Side-chain replacements in a minibinder for a HicB family antitoxin

The site on this type II toxin-antitoxin system HicB family antitoxin, from Micromonosporaceae, mixes greasy and polar chemistry. A helix displays leucine and phenylalanine near an aspartate, while strands and loops set a tryptophan and a histidine among charged and hydrogen-bonding groups. A binder has to cover the nonpolar surface without stranding those polar groups away from water.

Target sequence: MKTYTAKARRSDGWWAISVPEIKGVHSQARRLGQVEAMARDAIALFLDVSPRSFKVQVDPELSEEVVDARLARAELIKAQQRADEATKRALRKLLAANLSVREAADLVGVSPGRVSQLVPSKKTAPSAKAMPKQGSRGKKGSAAATPRQPAGI

Starting minibinder, 70 residues: VLRLLEKLLESGDLTPSEIQFKIQRILQSYDQEELQSPEVKRAIEKILAKLSKKHGIDINPKVFLEAISQ

A model of the two together, with the target as the first chain:
């Protein structure tokens, strides 16, 4: 199924539509959301084909400011992806070394809740054997059991 | 050129795309030099405005003429 491009340029408060793959096909729409339908109708009329026999891809002309914003947002998304992947790798290694969720979160610089989102332990891993030792000592190594226990420092 | 365009005012039940297509076909049958005339452009704008009001069709004559001049 062939795909045609509906290039949309702002003109006199409307979207002027052209189709670069087909010379002489023009249309217009008041709103951006109407561009695909108007282009589809124009293409179907010009080529004398069913409007359902092809695809239309809308390509709006973007101002320099919009392009800059889109590029910045794309870089933010990529950076977030890289950070998430690096964070997951680090968290998995720290948890495999028997650090607590809180300790791993502190070292990587994320919240404990974020650790659970990035490294869900849905399967009760083989660490079930390690659970009795850390759980049976009390919270945070007995902070809840005796306030004087943490000789803290 | 104007007579053919005015016949579109007598046509009923045309969609905005059909009207734009028919006007474009009519104008393409004439030399581009004729279409550069301000008088012809004004006439086309007037007809498109009439069609827009009569049928509730959203067509901007300036955008249409800009495209044809390309």
């Amino acid at each position: 199924m062939k795909t045609y491009t509906a290039k949309a340029r702002r003109s006199d408060g409307w979207w002027a539509i052209s189709v670069p793959e087909i010379k002489g096909v023009h249309s217009q729409a008041r709103r951006l959301g109407q561009v695909e339908a108007m282009a589809r109708d124009a293409i179907a009329l010009f080529l004398d084909v069913s409007p359902r026999s092809f695809k239309v891809q809308v390509d709006p002309e973007l101002s320099e400011e919009v392009v800059d914003a889109r590029l910045a947002r794309a870089e933010l998304i990529k950076a977030q992806q890289r950070a998430d992947e690096a964070t997951k790798r680090a968290l998995r290694k720290l948890l495999a070394a028997n650090l607590s969720v809180r300790e791993a979160a502190d070292l990587v610089g994320v919240s404990p809740g974020r650790v659970s989102q990035l490294v869900p332990s849905k399967k009760t891993a083989p660490s079930a054997k390690a659970m009795p030792k850390q759980g049976s000592r009390g919270k945070k190594g007995s902070a809840a059991a005796t306030p004087r226990q943490p000789a803290g420092i | 050129v104007l007579r053919l365009l005015e016949k579109l005012l007598e046509s009923g039940d045309l969609t905005p795309s059909e009207i734009q297509f028919k006007i474009q076909r009519i104008l393409q049958s004439y030399d581009q030099e004729e279409l550069q005339s301000p008088e012809v452009k004004r006439a086309i704008e007037k007809i498109l405005a009439k069609l827009s009001k009569k049928h509730g069709i959203d067509i901007n004559p300036k955008v249409f003429l800009e495209a044809i001049s390309q």

All structures and binding effects here are computed estimates that await experimental confirmation.

At the start, binder helix 2 lies against target D41, L45 and F46. Binder D58 and N60, in a loop, flank target W14, and helix 5 lies across the target strands. Each step makes replacements in the best design so far, the parent sequence. Both chains have a Q28, so its owner is always named.

Step 1 tries E18→Y + F21→V + E66→T, and predicted affinity is about unchanged. Y18 still rests on target L45, V21 trades L45 for A42 while keeping F46, and T66 gives up the salt bridge to target R9 and the hydrogen bond to S11. New hydrogen bonds, from binder Q20 to target Q28 and from binder R25 to the target F46 backbone, may offset those losses. The starting design remains the parent sequence.

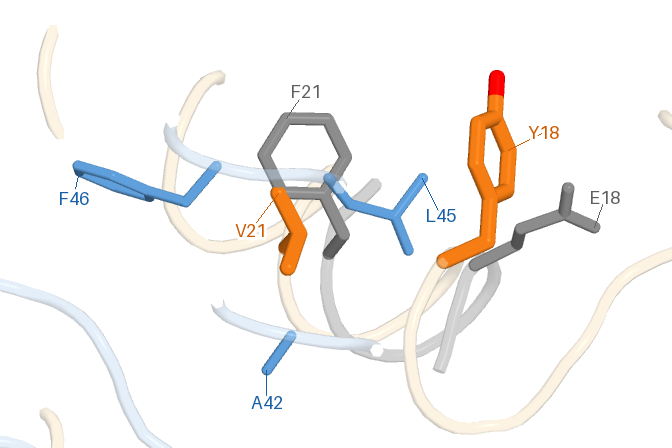
F21→V and E18→Y near target A42, L45 and F46, with old side chains gray, new ones orange and target residues blue. Each close-up shows one of several predicted models, with close polar atoms joined by dashes; the discussion ignores those that don't recur across predictions.

Step 2 makes Q20→L, and predicted affinity rises. The glutamine only grazes target S27, Q28 and M38, whereas leucine settles against target Q28, and binder Q24 gains a hydrogen bond to the target H26 backbone. A nonpolar side chain plausibly costs less to bury here than an amide with no steady partner. L20 is carried forward.

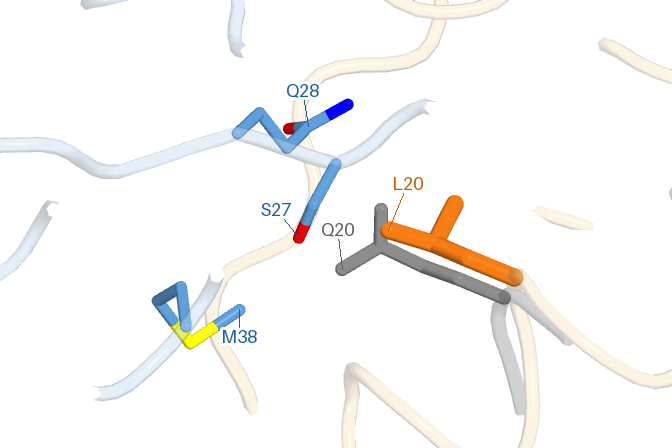
Q20→L beside target S27, Q28 and M38.

In step 3, Q24→S + K62→F + F64→L leaves the modelled interaction about as strong as before. Serine loses the glutamine's contacts with target H26 and F46, F62 lies against target D12 as lysine does, and position 64 stays marginal. A new hydrogen bond from binder S17 to target D41 may compensate. None of these replacements is kept.

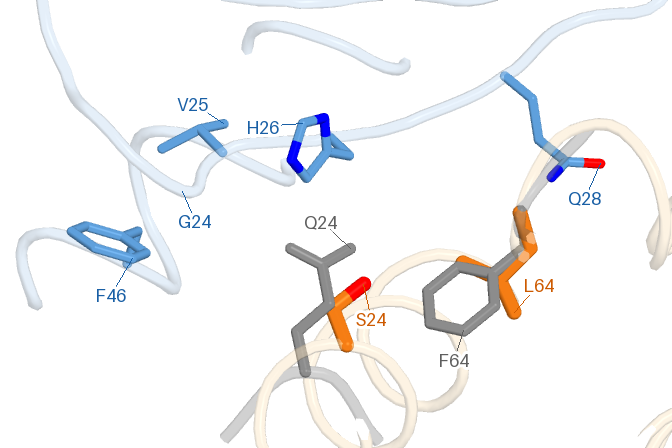
Q24→S and F64→L with target G24, V25, H26, Q28 and F46.

Step 4, E18→Q, comes out level with the parent sequence by the score. Either side chain only brushes target L45, so the charge seems to matter little. E18 stays.

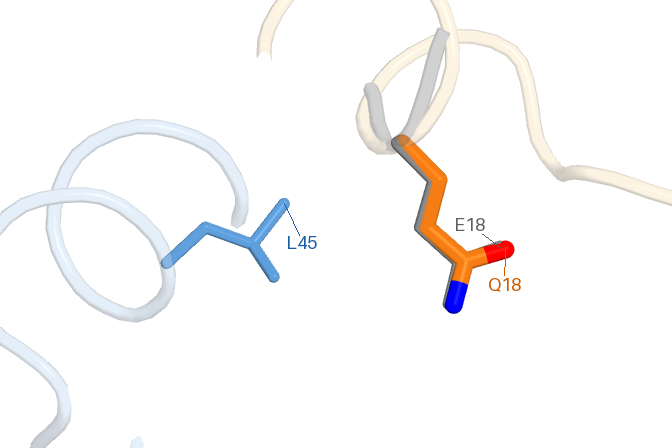
E18→Q next to target L45.

With K7→R + S17→P + Q24→N in step 5, predicted affinity falls sharply. Position 7 makes no lasting target contact, and proline sits against target D41 as serine does. The shorter N24 hydrogen-bonds to the backbone of target G24 instead of H26 and leaves F46. Binder Q28 also reaches G24, but L20 comes off target Q28 and K62 off target D12. This step alone cannot apportion the loss, and the set is dropped.

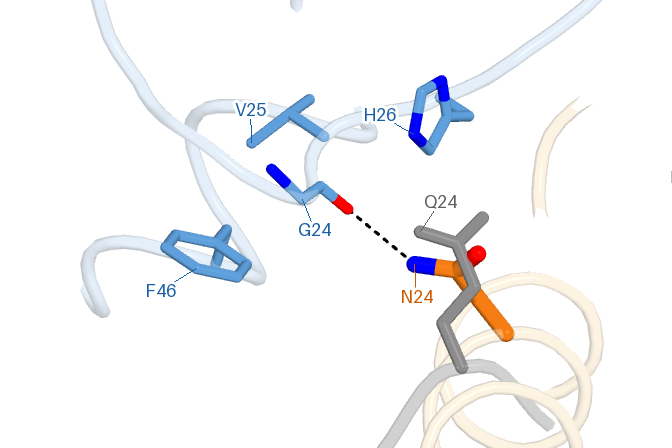
Q24→N among target G24, V25, H26 and F46.

Step 6 makes S17→P alone, and the modelled interaction gets much weaker. P17 still meets target D41, but binder L20, K62 and V63 lose their packing with target Q28, D12 and W14 respectively. Gains elsewhere, including a bond from binder Q28 to the target G24 backbone, do not make up for it. Proline restricts the backbone and may shift how helix 2 sits, in a way this sequence accommodates poorly. The parent sequence is unchanged.

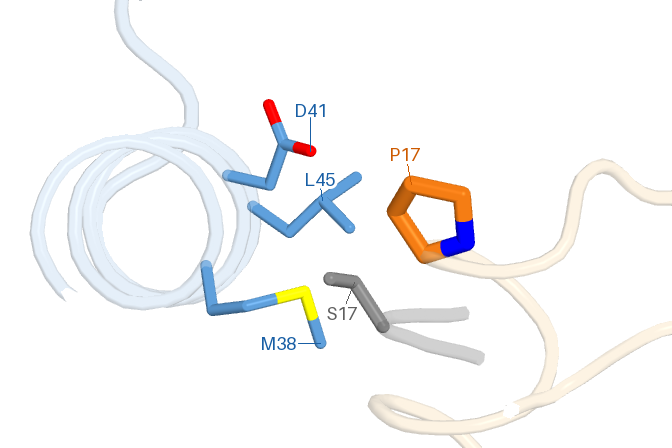
S17→P near target M38, D41 and L45.

Step 7 combines Q24→N + N60→I + K62→I and is far inferior by the score. The binder can no longer be placed reliably, so new contacts cannot be read. In the parent sequence, N60 hydrogen-bonds to target D12, lies against W14 and makes a backbone hydrogen bond to target Q28. Isoleucine lacks its polar side chain, a plausible cause that the accompanying replacements leave unproven. The variant is discarded.

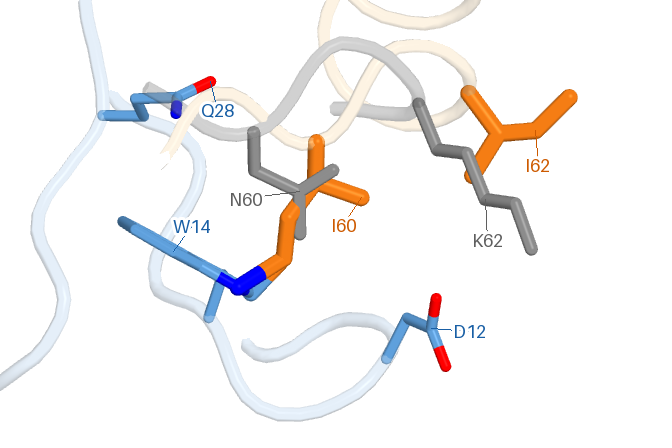
N60→I and K62→I with target D12, W14 and Q28.

Step 8 brings K62→R + V63→I + F64→L, and predicted affinity holds roughly steady. I63 covers the same target residues as valine, namely S11, W14, A16 and Q28, so the extra carbon apparently fits. R62 eases away from target D12, L64 remains peripheral, and binder S17 gains a hydrogen bond to target D41. The parent sequence stands.

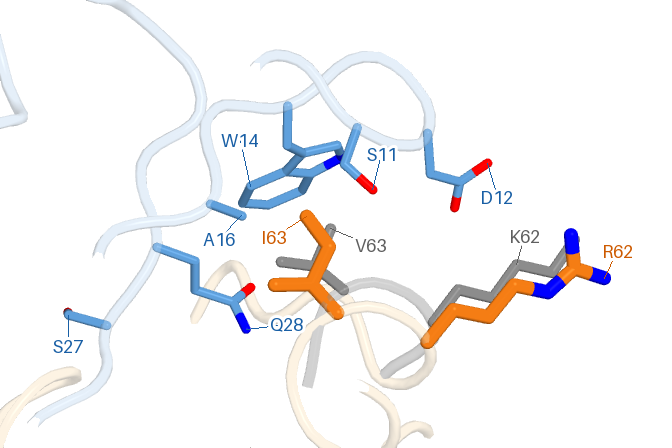
V63→I and K62→R against target S11, D12, W14, A16, S27 and Q28.

For I59→Q + N60→D + E66→Y, step 9, predicted affinity decreases greatly. No dependable bound arrangement emerges. Aspartate at 60 would put a negative charge by target D12, and tyrosine cannot keep the salt bridge to target R9. Since step 1 tolerates losing that bridge, suspicion falls more on position 60, though it is not isolated. Nothing is retained.

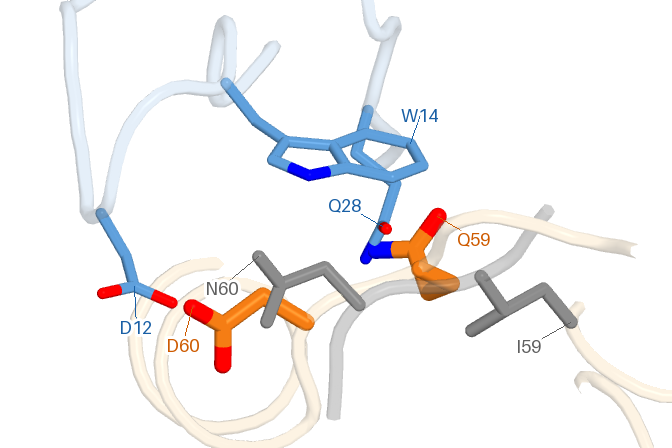
N60→D and I59→Q, laid onto the earlier design's pose, with target D12, W14 and Q28.

Step 10 tests I59→V, with no appreciable change in the modelled interaction. Both side chains merely skirt target W14 and Q28, so the trimmed carbon probably contributes little. Binder S17 again finds a hydrogen bond to target D41. I59 stays.

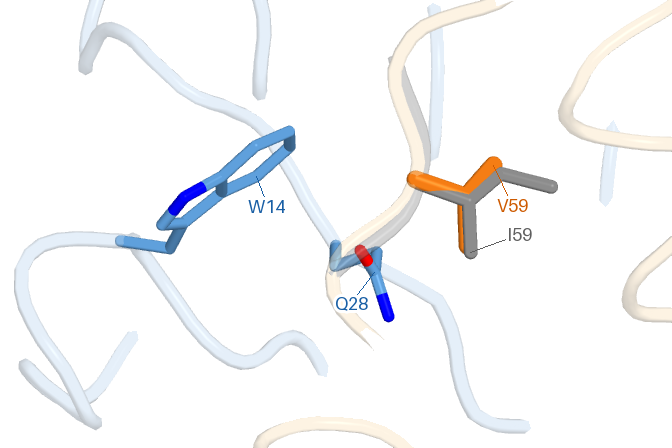
I59→V beside target W14 and Q28.

In step 11, E66→D leaves predicted affinity about where it was. The shorter acid keeps the hydrogen bond to target S11 but loses the salt bridge to R9, further evidence that the bridge is dispensable. The parent sequence keeps E66.

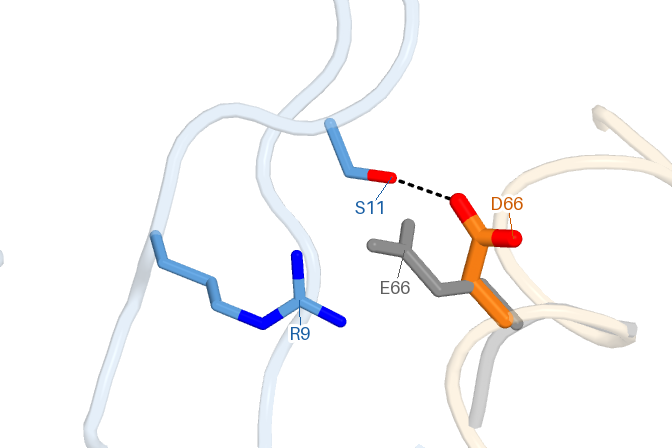
E66→D near target R9 and S11.

Step 12 applies S17→P + Q24→L + I57→V, and the modelled interaction gets stronger. L24 lies against target H26, giving up the backbone hydrogen bond and the F46 contact. P17 stays on target D41, and position 57 has no lasting target contact before or after. Binder Q28 bonds to the target G24 backbone, and F64 packs against target Q28 as L20 leaves it.

The proline that is so costly in step 6 is therefore acceptable in this company. Leucine, needing no precise hydrogen-bond geometry, may suit a shifted helix better than glutamine or asparagine, although an indirect effect of V57 cannot be excluded. All three replacements enter the parent sequence.

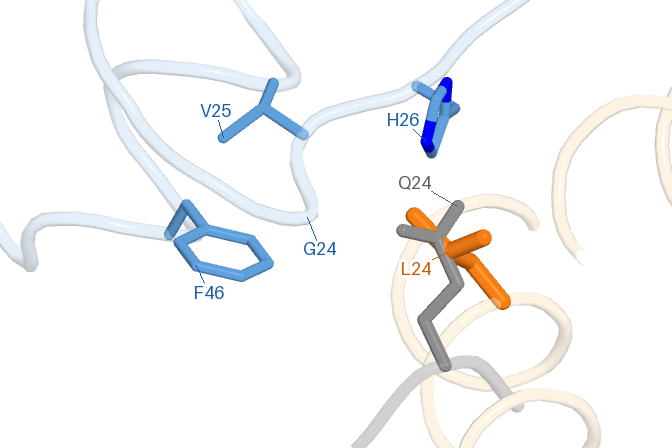
Q24→L among target G24, V25, H26 and F46.

Step 13, I19→V, is about equal by the score. Neither residue steadily engages the target, and I19 is retained.

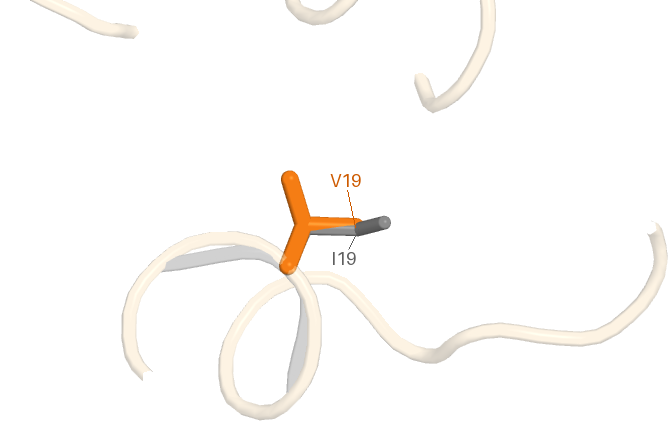
I19→V, with no target residue close enough to draw.

Step 14 introduces E18→K + L24→F + F64→Y, and predicted affinity falls steeply. K18 still meets target L45 and F24 still meets H26, while Y64 draws back from target Q28. These modest contact changes do not explain so large a loss. Bulk at 24, a hydroxyl at 64 or the reversed charge at 18 could each contribute. The set is rejected.

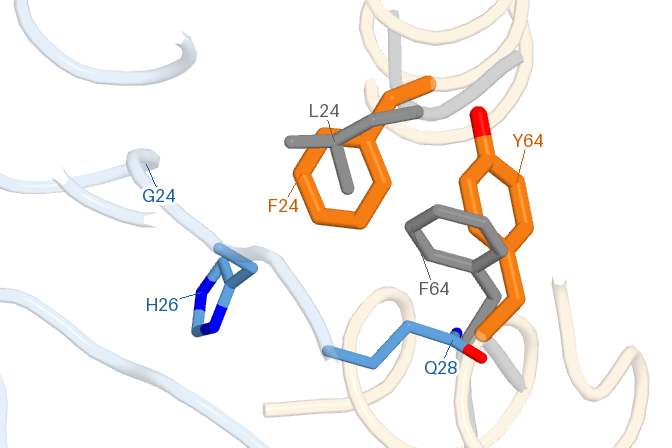
L24→F and F64→Y with target G24, H26 and Q28.

With V1→M + F21→Y + V63→I in step 15, predicted affinity increases. Position 1 stays out of steady contact, Y21 keeps target L45 and F46, and I63 keeps valine's partners on the strands. Binder F64 extends to target S27, while K62 leaves target D12. Slightly larger side chains may cover the same patches more fully, but I63 also appears in the neutral step 8, and no single replacement can be credited. All three are carried forward.

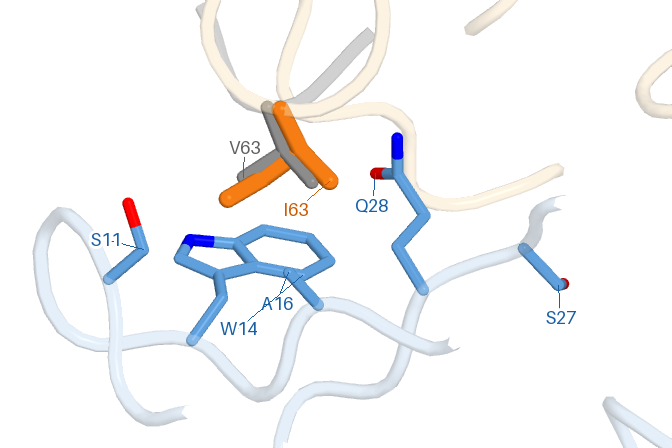
V63→I against target S11, W14, A16, S27 and Q28.

Step 16 makes Q28→H in the binder, and the modelled interaction gets weaker. The glutamine's hydrogen bond to the target G24 backbone gives way to a glancing touch, while I63 loses target S11 and F64 loses target S27. The rigid ring probably cannot place a hydrogen-bonding group where the flexible amide does. Glutamine stays.

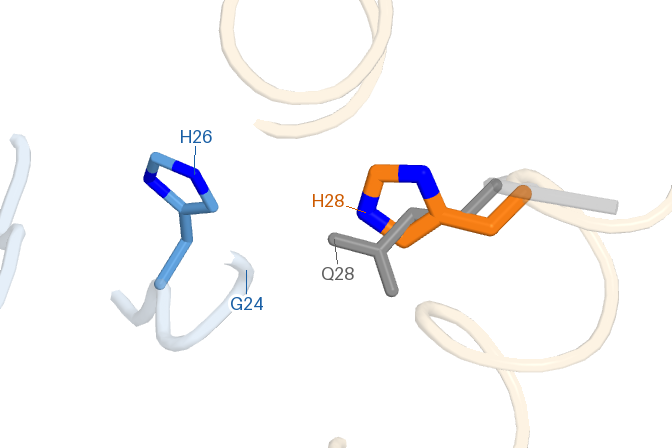
Binder Q28→H near target G24 and H26.

Step 17 tries Q32→K, and predicted affinity is essentially the same. This helix 3 position forms no persistent target contact with either side chain, and the replacement is not adopted.

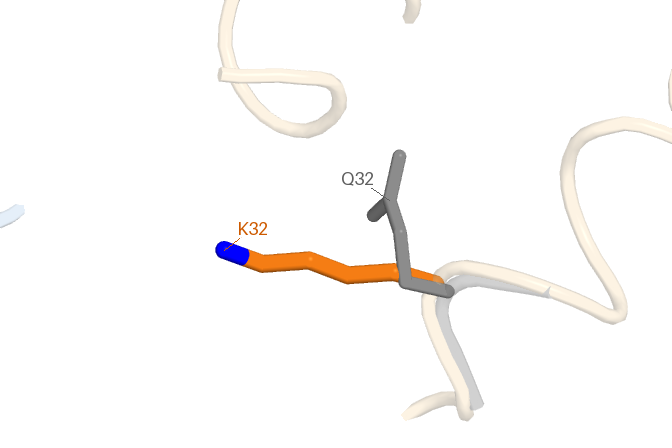
Q32→K, with no target residue near enough to show.

The best design is the one from step 15, far superior to the start by the score and with a confidently predicted interface. It carries V1→M + S17→P + Q20→L + F21→Y + Q24→L + I57→V + V63→I.

Final sequence: MLRLLEKLLESGDLTPPEILYKILRILQSYDQEELQSPEVKRAIEKILAKLSKKHGVDINPKIFLEAISQ

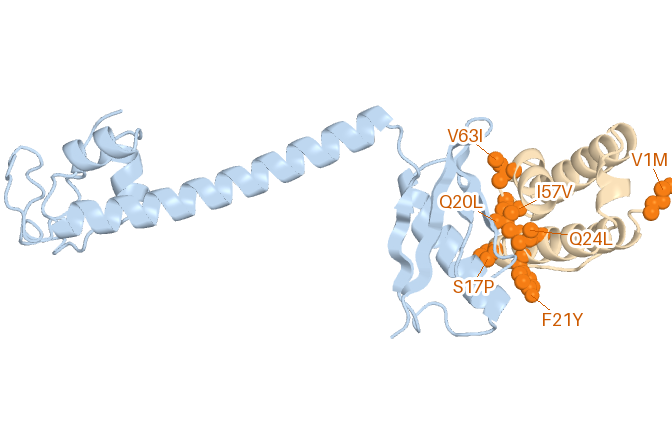
The final complex, with the target pale blue, the binder pale orange and side chains that differ from the start as orange spheres.

On helix 2, the predictions favor an aromatic residue at 21 over target L45 and F46, with R25 alongside, leucine at 24 against target H26, and glutamine at 28 reaching the target G24 backbone. Leucine at 20 helps when introduced, although its contact does not persist. Proline at 17, against target D41, is favored only together with L24 and V57.

Across the strands, the favored design keeps D58 paired with target R30, N60 bonded to target D12, a branched nonpolar residue at 63 on target W14 and A16, F64 on target S27 and Q28, and A67 on target H26. The salt bridge from E66 appears optional. The predictions argue against histidine at 28 and against proline at 17 with an amide at 24. Less certainly, since they occur only in combinations, replacing N60 and making E18→K + L24→F + F64→Y are also changes to avoid.